# Antibody Fv mutations against a Fonsibacter cyclophilin TM1367-like domain-containing protein

Target (residues cited without a prefix): MLLKFDNFEIKLNLDKSETALKLAKLSSFKAQINTWGEEIYFETTNLGIKPDKNARDIVTFGEVAYWCEGHSIAIGFGKTPVSIDNEIRLVSKVNVFATFFTSAKILNNLKKLDNNHRVNVIM

Starting Fv (heavy chain H:, light chain L:, each numbered sequentially): VH: QVQLVQSGAEVKKPGSSVKVSCKASGYNLSLLRTHWVRQAPGQGLEWIGYIYPYKGKIEYNQNFKDKATITADESTNTAYMELSSLRSEDTAFYFCARETPHRFYWGQGTTVTVSS VL: DIQLTQSPSSLSASVGDRVTMSCKSSQSLNYDGGSSRYLAWYQQKPGKAPKLLIYWASNLESGVPSRFSGSGSGTDFTLTISSLQPEDIATYYCHQSISGVTFGGGTKLEIK

In silico complex, binder last:
Amino acid sequence: MLLKFDNFEIKLNLDKSETALKLAKLSSFKAQINTWGEEIYFETTNLGIKPDKNARDIVTFGEVAYWCEGHSIAIGFGKTPVSIDNEIRLVSKVNVFATFFTSAKILNNLKKLDNNHRVNVIM
Amino acid sequence: QVQLVQSGAEVKKPGSSVKVSCKASGYNLSLLRTHWVRQAPGQGLEWIGYIYPYKGKIEYNQNFKDKATITADESTNTAYMELSSLRSEDTAFYFCARETPHRFYWGQGTTVTVSS
Amino acid sequence: DIQLTQSPSSLSASVGDRVTMSCKSSQSLNYDGGSSRYLAWYQQKPGKAPKLLIYWASNLESGVPSRFSGSGSGTDFTLTISSLQPEDIATYYCHQSISGVTFGGGTKLEIK
Repeated sequence: MLLKFDNFEIKLNLDKSETALKLAKLSSFKAQINTWGEEIYFETTNLGIKPDKNARDIVTFGEVAYWCEGHSIAIGFGKTPVSIDNEIRLVSKVNVFATFFTSAKILNNLKKLDNNHRVNVIM
Repeated sequence: QVQLVQSGAEVKKPGSSVKVSCKASGYNLSLLRTHWVRQAPGQGLEWIGYIYPYKGKIEYNQNFKDKATITADESTNTAYMELSSLRSEDTAFYFCARETPHRFYWGQGTTVTVSS
Repeated sequence: DIQLTQSPSSLSASVGDRVTMSCKSSQSLNYDGGSSRYLAWYQQKPGKAPKLLIYWASNLESGVPSRFSGSGSGTDFTLTISSLQPEDIATYYCHQSISGVTFGGGTKLEIK
């Protein structure tokens, strides 16, 4: 799964979770970016994915998560409105299903995204 | 506990200005959009604008661009809305609201009354 | 800009009735054919701030009674109260945030 933005891209390494397996079956699609502090998220089609046993609201930079309530892929890369100290805290518990190789360039490009940007999700 | 607490009621004369505050607790106001909405007596809700300090963005409803000034003080975790050149039709309830992925959560409201 | 038209403007019903009200958008609220994530319903009682009932067109906010439900997509949305209670007397607003922020004109609900 490749996330293609206007000026950069992120290659996802999907794990073997049920969440990852279901998402791997999607066709390629485009979505609007949403932001909430240093987090982006964007909607997928509703696949009926539920929170798994390892769902958590704190993530690390380099993890990609699925927010089941919102049918959305999410990447936290820094502080959100509800973060304590330097934690990356999302609005609710999420299923981490993938990782990617981090860099300062990727971090800086993620910080530039806002709601008028789009992602092209390529399978 | 997440809260938005607004400043108290204001009674003002026409031609003056008013500054309403909206103090956030339990979250970082700099990292989300804070909206201002007014409601004239017996009327519906009217969006004024928002501030998003992290993105350096302020957006106004075009009807309010010459009336309202929205600011924030990140050190006190407080948003402000100032209304200038007050007129009697500016008499309303004024609400601040925080934007989340679930949508708006509102402050308690501030009454602004403009009378001679 | 996106206009939201609510109907009816006022509604009178008896306790126990099923109540429905409509919100119509001048433009689709489905971004690129996605869900209606940007449509919400608020309840407002006199002198109080609006209270979130339904987000993303159909999701019930925590602590809101299950008699409330939302449905619809694209341009046509409905709020339903399955069995009206006395405490449901209020004005109900729909809200969009896909392009700017717009509220509907409201539906005032009263008990007969």

All structures and binding outcomes here are computational predictions, not measurements.

## H:Leu32Phe, H:Pro101Ile and L:Tyr31Thr

With these mutations, the predicted grip on the target loosens sharply. In the starting design, the first parent, H:Leu32 packs against Pro81, L:Tyr31 against Ala31 and Gln32, and H:Pro101 against Trp36, Tyr41, Trp67 and Val91. The candidate has no reliable pose, so the loss cannot be traced to one site.

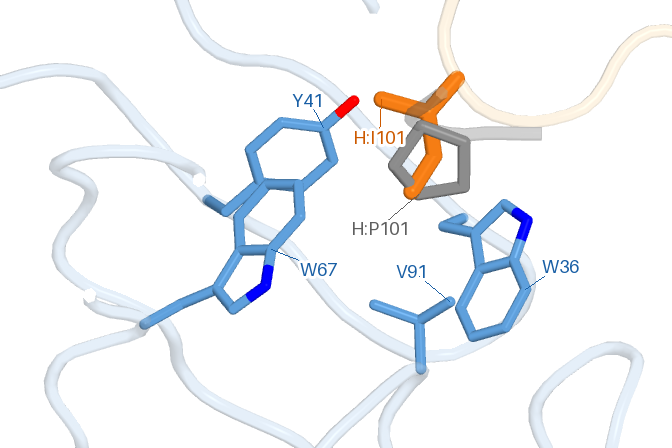
H:Pro101Ile with target Trp36, Tyr41, Trp67 and Val91, showing the old side chain in gray, the new in orange and the target in blue. In every panel, a dashed line is a polar contact in that particular model; some don't hold up in repeat predictions, and the text doesn't count them.

## H:Tyr27Phe, H:Leu31Tyr and H:Thr100Tyr

This combination lowers predicted affinity. H:Phe27 still only grazes Pro81, and H:Tyr31 keeps the leucine's contacts. H:Tyr100 gains packing against Trp36, Trp67 and Val91, but H:Pro101 loses Trp36 and Val91, and H:Glu99 loses its backbone hydrogen bond to Trp36. The added ring may displace its neighbors from this hydrophobic patch.

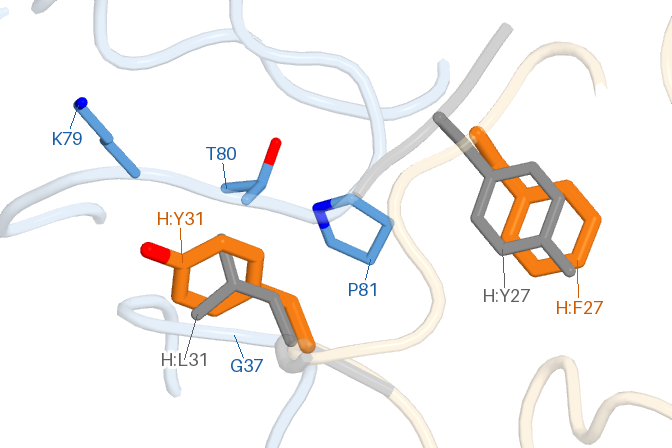
H:Leu31Tyr and H:Tyr27Phe with target Gly37, Lys79, Thr80 and Pro81.

## H:Leu31Trp, L:Tyr31Phe and L:Asp32Glu

Owing to these mutations, the modelled complex weakens greatly. In the parent, H:Leu31 forms a backbone hydrogen bond with Gly37 and lies against it, Lys79, Thr80 and Pro81, while L:Asp32 pairs with Arg118. Tryptophan may be too bulky, but the pose is uncertain and either light-chain mutation could contribute.

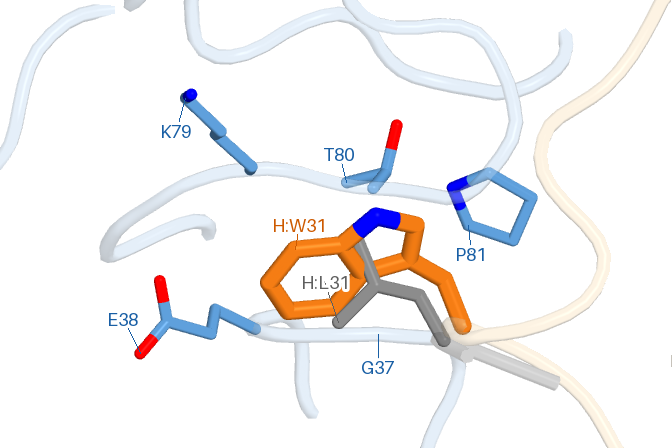
H:Leu31Trp with target Gly37, Glu38, Lys79, Thr80 and Pro81.

## H:Tyr54Val

Under H:Tyr54Val, predicted binding is far worse. The tyrosine, in CDR-H2, rests against Gly37 and Glu38 and hydrogen-bonds to Glu38. Valine offers neither the flat ring nor the hydroxyl, which probably explains why no dependable pose emerges.

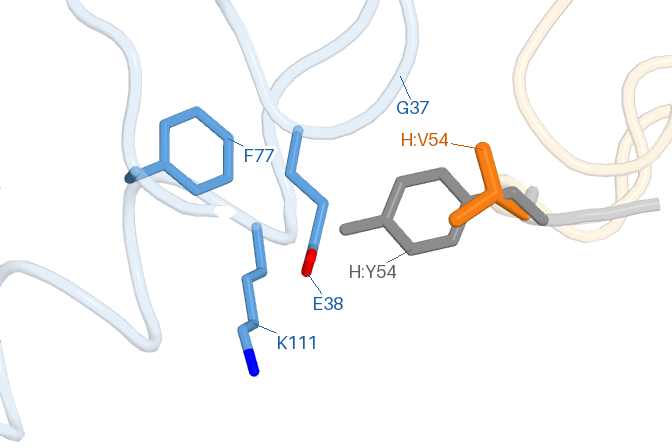
H:Tyr54Val with target Gly37, Glu38, Phe77 and Lys111.

## H:Asn28Arg

The predicted grip of the H:Asn28Arg variant is much looser. Arginine keeps this CDR-H1 position's backbone hydrogen bond with Pro81 but loses the packing against it and brings a positive charge near Lys79. Repulsion plausibly compounds the poorer fit.

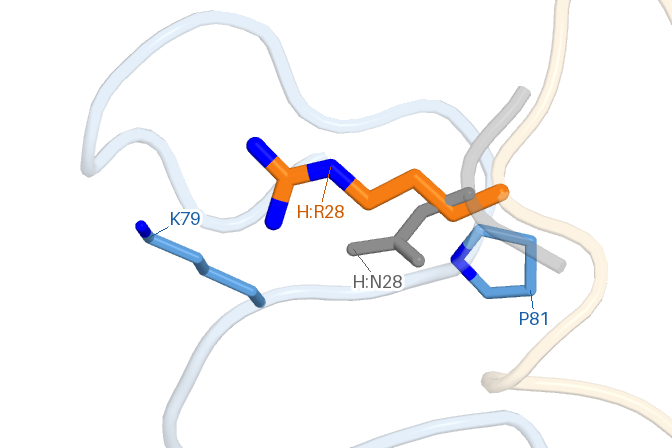
H:Asn28Arg with target Lys79 and Pro81.

## H:Asn28Gly

H:Asn28Gly greatly lowers predicted affinity. Glycine hardly reaches Pro81, losing both packing and the backbone hydrogen bond. As with arginine, the L:Tyr38 hydrogen bond to Gln32 also disappears. Both results suggest that H:28 needs a side chain seated against the proline.

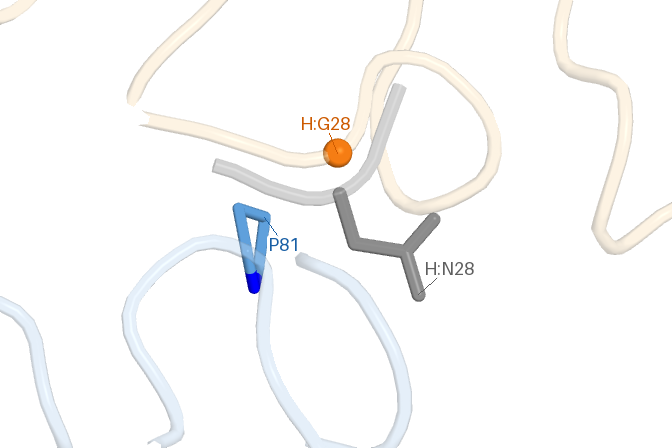
H:Asn28Gly with target Pro81.

## L:Gly34Asn

With L:Gly34Asn, the modelled complex holds about as before. The glycine only brushes Glu43, and asparagine makes no lasting contact, so this CDR-L1 position appears peripheral. The parent is retained.

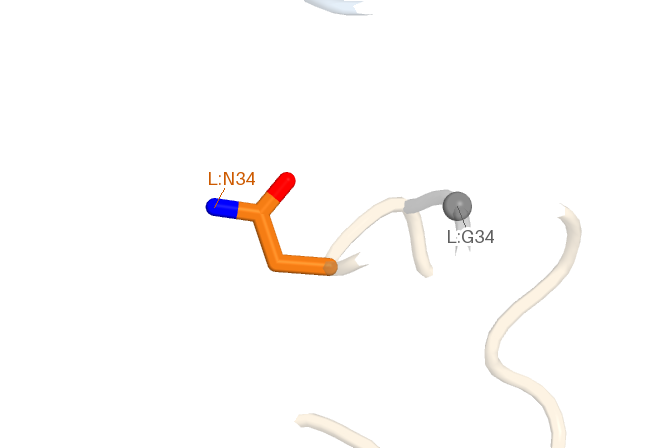
L:Gly34Asn, with the old binder laid onto the new pose and no target residue near enough to draw.

## H:Glu99Asp

Under H:Glu99Asp, predicted binding is worse. The backbone hydrogen bond to Trp36 is lost, H:Pro101 leaves Trp36 and Trp67, and H:Tyr52 no longer bonds to the Gly37 backbone. Because the original bond uses the main chain, the shorter side chain probably acts indirectly, by reshaping CDR-H3.

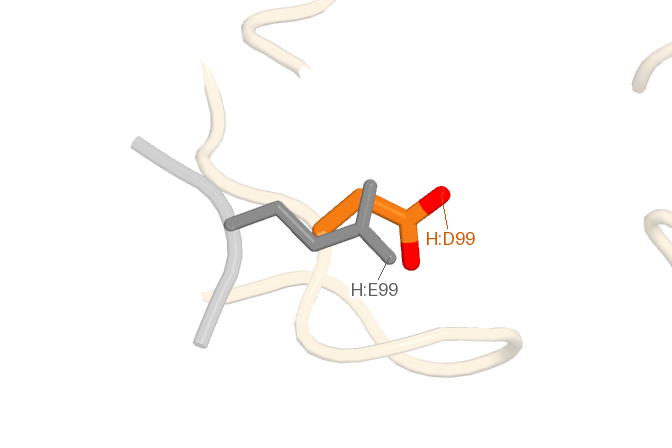
H:Glu99Asp, with no target residue near enough to draw.

## H:His102Tyr and L:Tyr31Gly

The predicted grip of this double variant tightens, and it becomes the parent. H:His102 packs against Trp67 and hydrogen-bonds to Glu69; tyrosine keeps Trp67, adds Tyr41 and bonds to Ser72 instead. L:Gly31 gives up the packing against Ala31 and Gln32. The larger ring at H:102 may suit the aromatic patch, although neither mutation is tested alone.

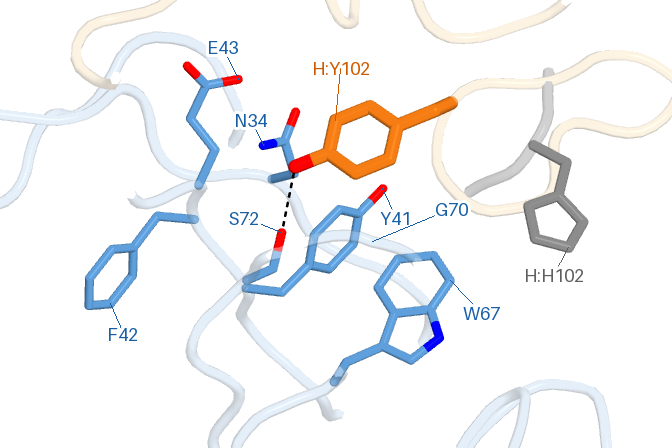
H:His102Tyr, with the old binder laid onto the new pose, and target Asn34, Tyr41, Phe42, Glu43, Trp67, Gly70 and Ser72.

## H:Leu32Ile and L:Gly31Tyr

This pair lowers predicted affinity. H:Ile32 still meets Pro81 and the restored L:Tyr31 regains Gln32, but the hydrogen bonds from H:Tyr52 to Gly37 and H:Glu99 to Trp36 vanish. Either the branched isoleucine or the returning ring may shift the Fv off that segment.

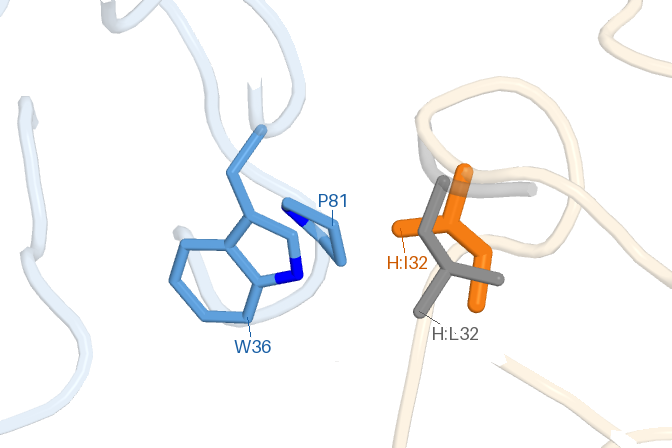
H:Leu32Ile with target Trp36 and Pro81.

## H:Arg103Leu, L:Gly31Ser and L:Tyr55His

Owing to these mutations, the modelled complex weakens. L:Ser31 gains a hydrogen bond to Glu43, while H:103 loses its marginal contact with Trp67 and Glu69, and L:55 its own with Glu69. Elsewhere, H:Arg33 pairs with Asp114, but H:Tyr52 releases Thr35 and Gly37, and H:Tyr54 leaves Gly37. These CDR-H2 losses may outweigh the gains.

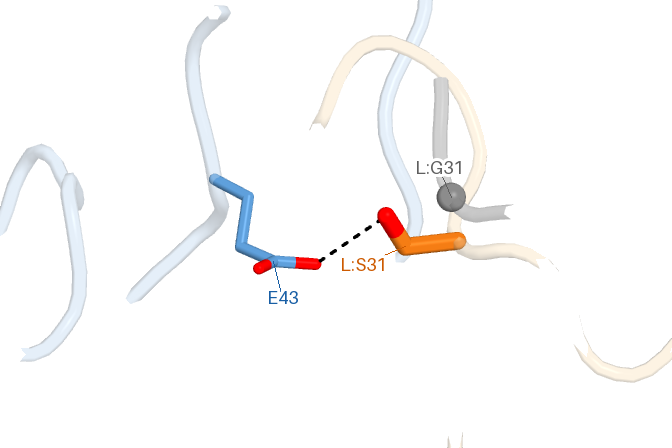
L:Gly31Ser with target Glu43.

## H:Leu31Ser, H:Arg33Ile and H:Pro101Arg

Under these mutations, predicted binding is far worse, with no trustworthy pose. H:Arg33 only skims Thr35 and Asn115 in the parent, whereas H:Leu31 and H:Pro101 pack extensively. Shrinking the leucine and placing a charge against the hydrophobic patch are both plausible causes.

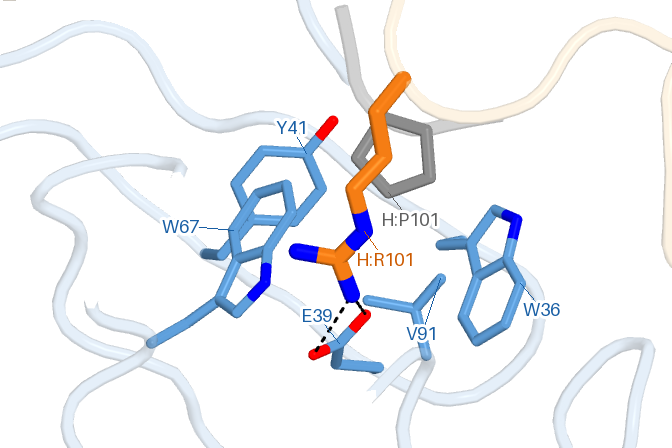
H:Pro101Arg with target Trp36, Glu39, Tyr41, Trp67 and Val91.

## L:Ser35Thr

The predicted grip of the L:Ser35Thr variant neither tightens nor loosens appreciably. Both residues carry a hydroxyl and hydrogen-bond to Glu43, and the extra methyl seems to add little. The parent keeps serine.

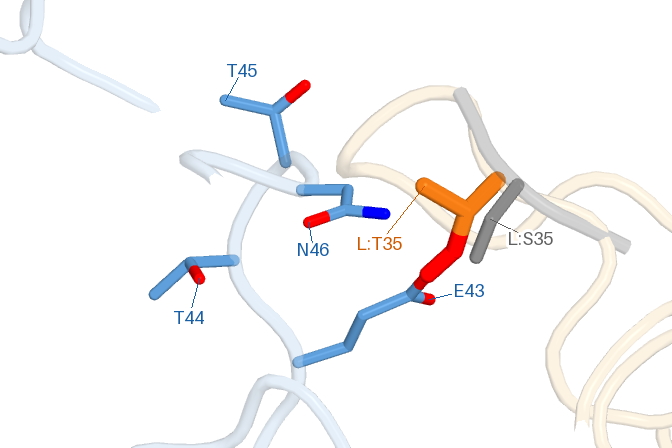
L:Ser35Thr with target Glu43, Thr44, Thr45 and Asn46.

## H:Tyr27Ile, H:Asn28Leu and L:Ser36Pro

This combination greatly raises predicted affinity and is carried forward. H:Ile27 packs against Pro81 and Val82, where tyrosine only grazed Pro81. H:Leu28 preserves both the packing and the backbone hydrogen bond with Pro81, and H:Thr100 settles against Trp36. Aliphatic side chains appear to suit the nonpolar Pro81–Val82 stretch. L:36 makes no steady contact before or after, but proline could stiffen CDR-L1, so the credit cannot be divided.

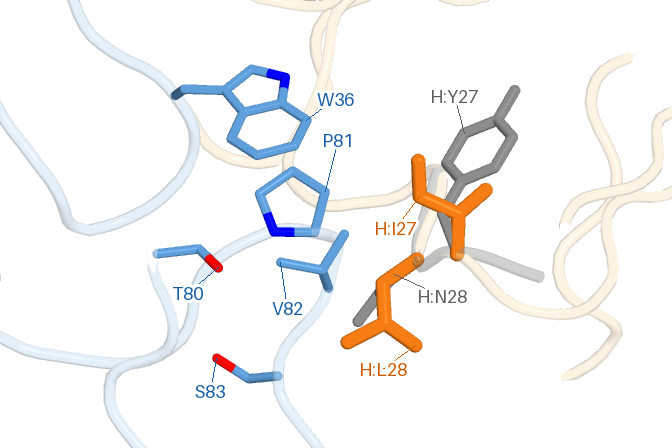
H:Asn28Leu and H:Tyr27Ile with target Trp36, Thr80, Pro81, Val82 and Ser83.

## L:Trp56Ser

Owing to L:Trp56Ser, the modelled complex strengthens, and the mutation is kept. The CDR-L2 tryptophan packs against Trp67, Glu69 and Gly70, whereas serine makes no stable contact. L:Tyr55 loses a hydrogen bond to Glu69, but L:Arg37 and L:Asn59 now bond to that residue's backbone. Removing the bulky ring may let these polar neighbors approach.

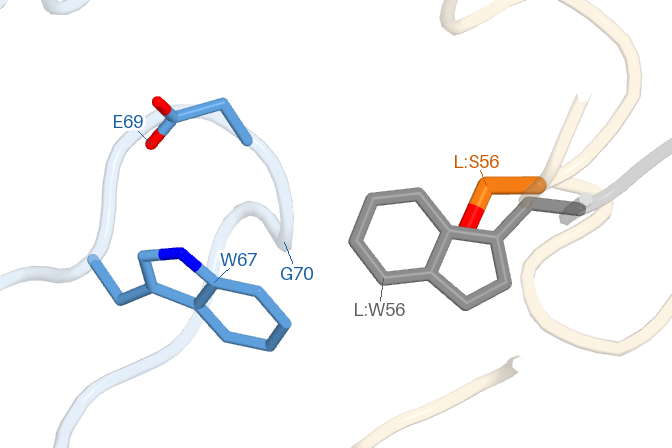
L:Trp56Ser with target Trp67, Glu69 and Gly70.

## The resulting design

The best design carries H:Tyr27Ile, H:Asn28Leu, H:His102Tyr, L:Tyr31Gly, L:Ser36Pro and L:Trp56Ser. It is predicted to bind far better than the starting Fv, with a confidently modelled interface.

Final sequence: VH: QVQLVQSGAEVKKPGSSVKVSCKASGILLSLLRTHWVRQAPGQGLEWIGYIYPYKGKIEYNQNFKDKATITADESTNTAYMELSSLRSEDTAFYFCARETPYRFYWGQGTTVTVSS VL: DIQLTQSPSSLSASVGDRVTMSCKSSQSLNGDGGSPRYLAWYQQKPGKAPKLLIYSASNLESGVPSRFSGSGSGTDFTLTISSLQPEDIATYYCHQSISGVTFGGGTKLEIK

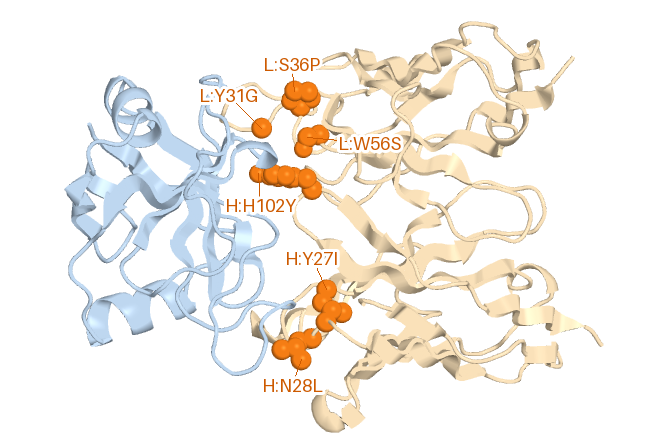
The final complex, with the target in pale blue, the binder in pale orange and side chains that differ from the start as orange spheres.

## What the target wants from a binder

The predictions favor aliphatic side chains around Pro81, with isoleucine at H:27 and leucine at H:28, H:31 and H:32. They favor H:Pro101 and H:Tyr102 on the patch formed by Trp36, Tyr41, Trp67 and Val91, supported by H:Glu99 and H:Thr100. H:Tyr52 and H:Tyr54 hold the Thr35–Glu38 segment, while H:Lys55 bonds to the backbone of Lys111 and Leu113.

The favored light-chain contacts are largely polar: L:Asp32 pairs with Arg118, L:Arg37 pairs with Glu43, and L:Arg37 and L:Asn59 bond to the Glu69 backbone. A small residue is preferred at L:56, and possibly at L:31.

The predictions disfavor glycine or arginine at H:28, valine at H:54 and aspartate at H:99. Replacing H:Leu31 or H:Pro101, or enlarging H:Thr100, also appears risky, although these changes are tested only in combinations.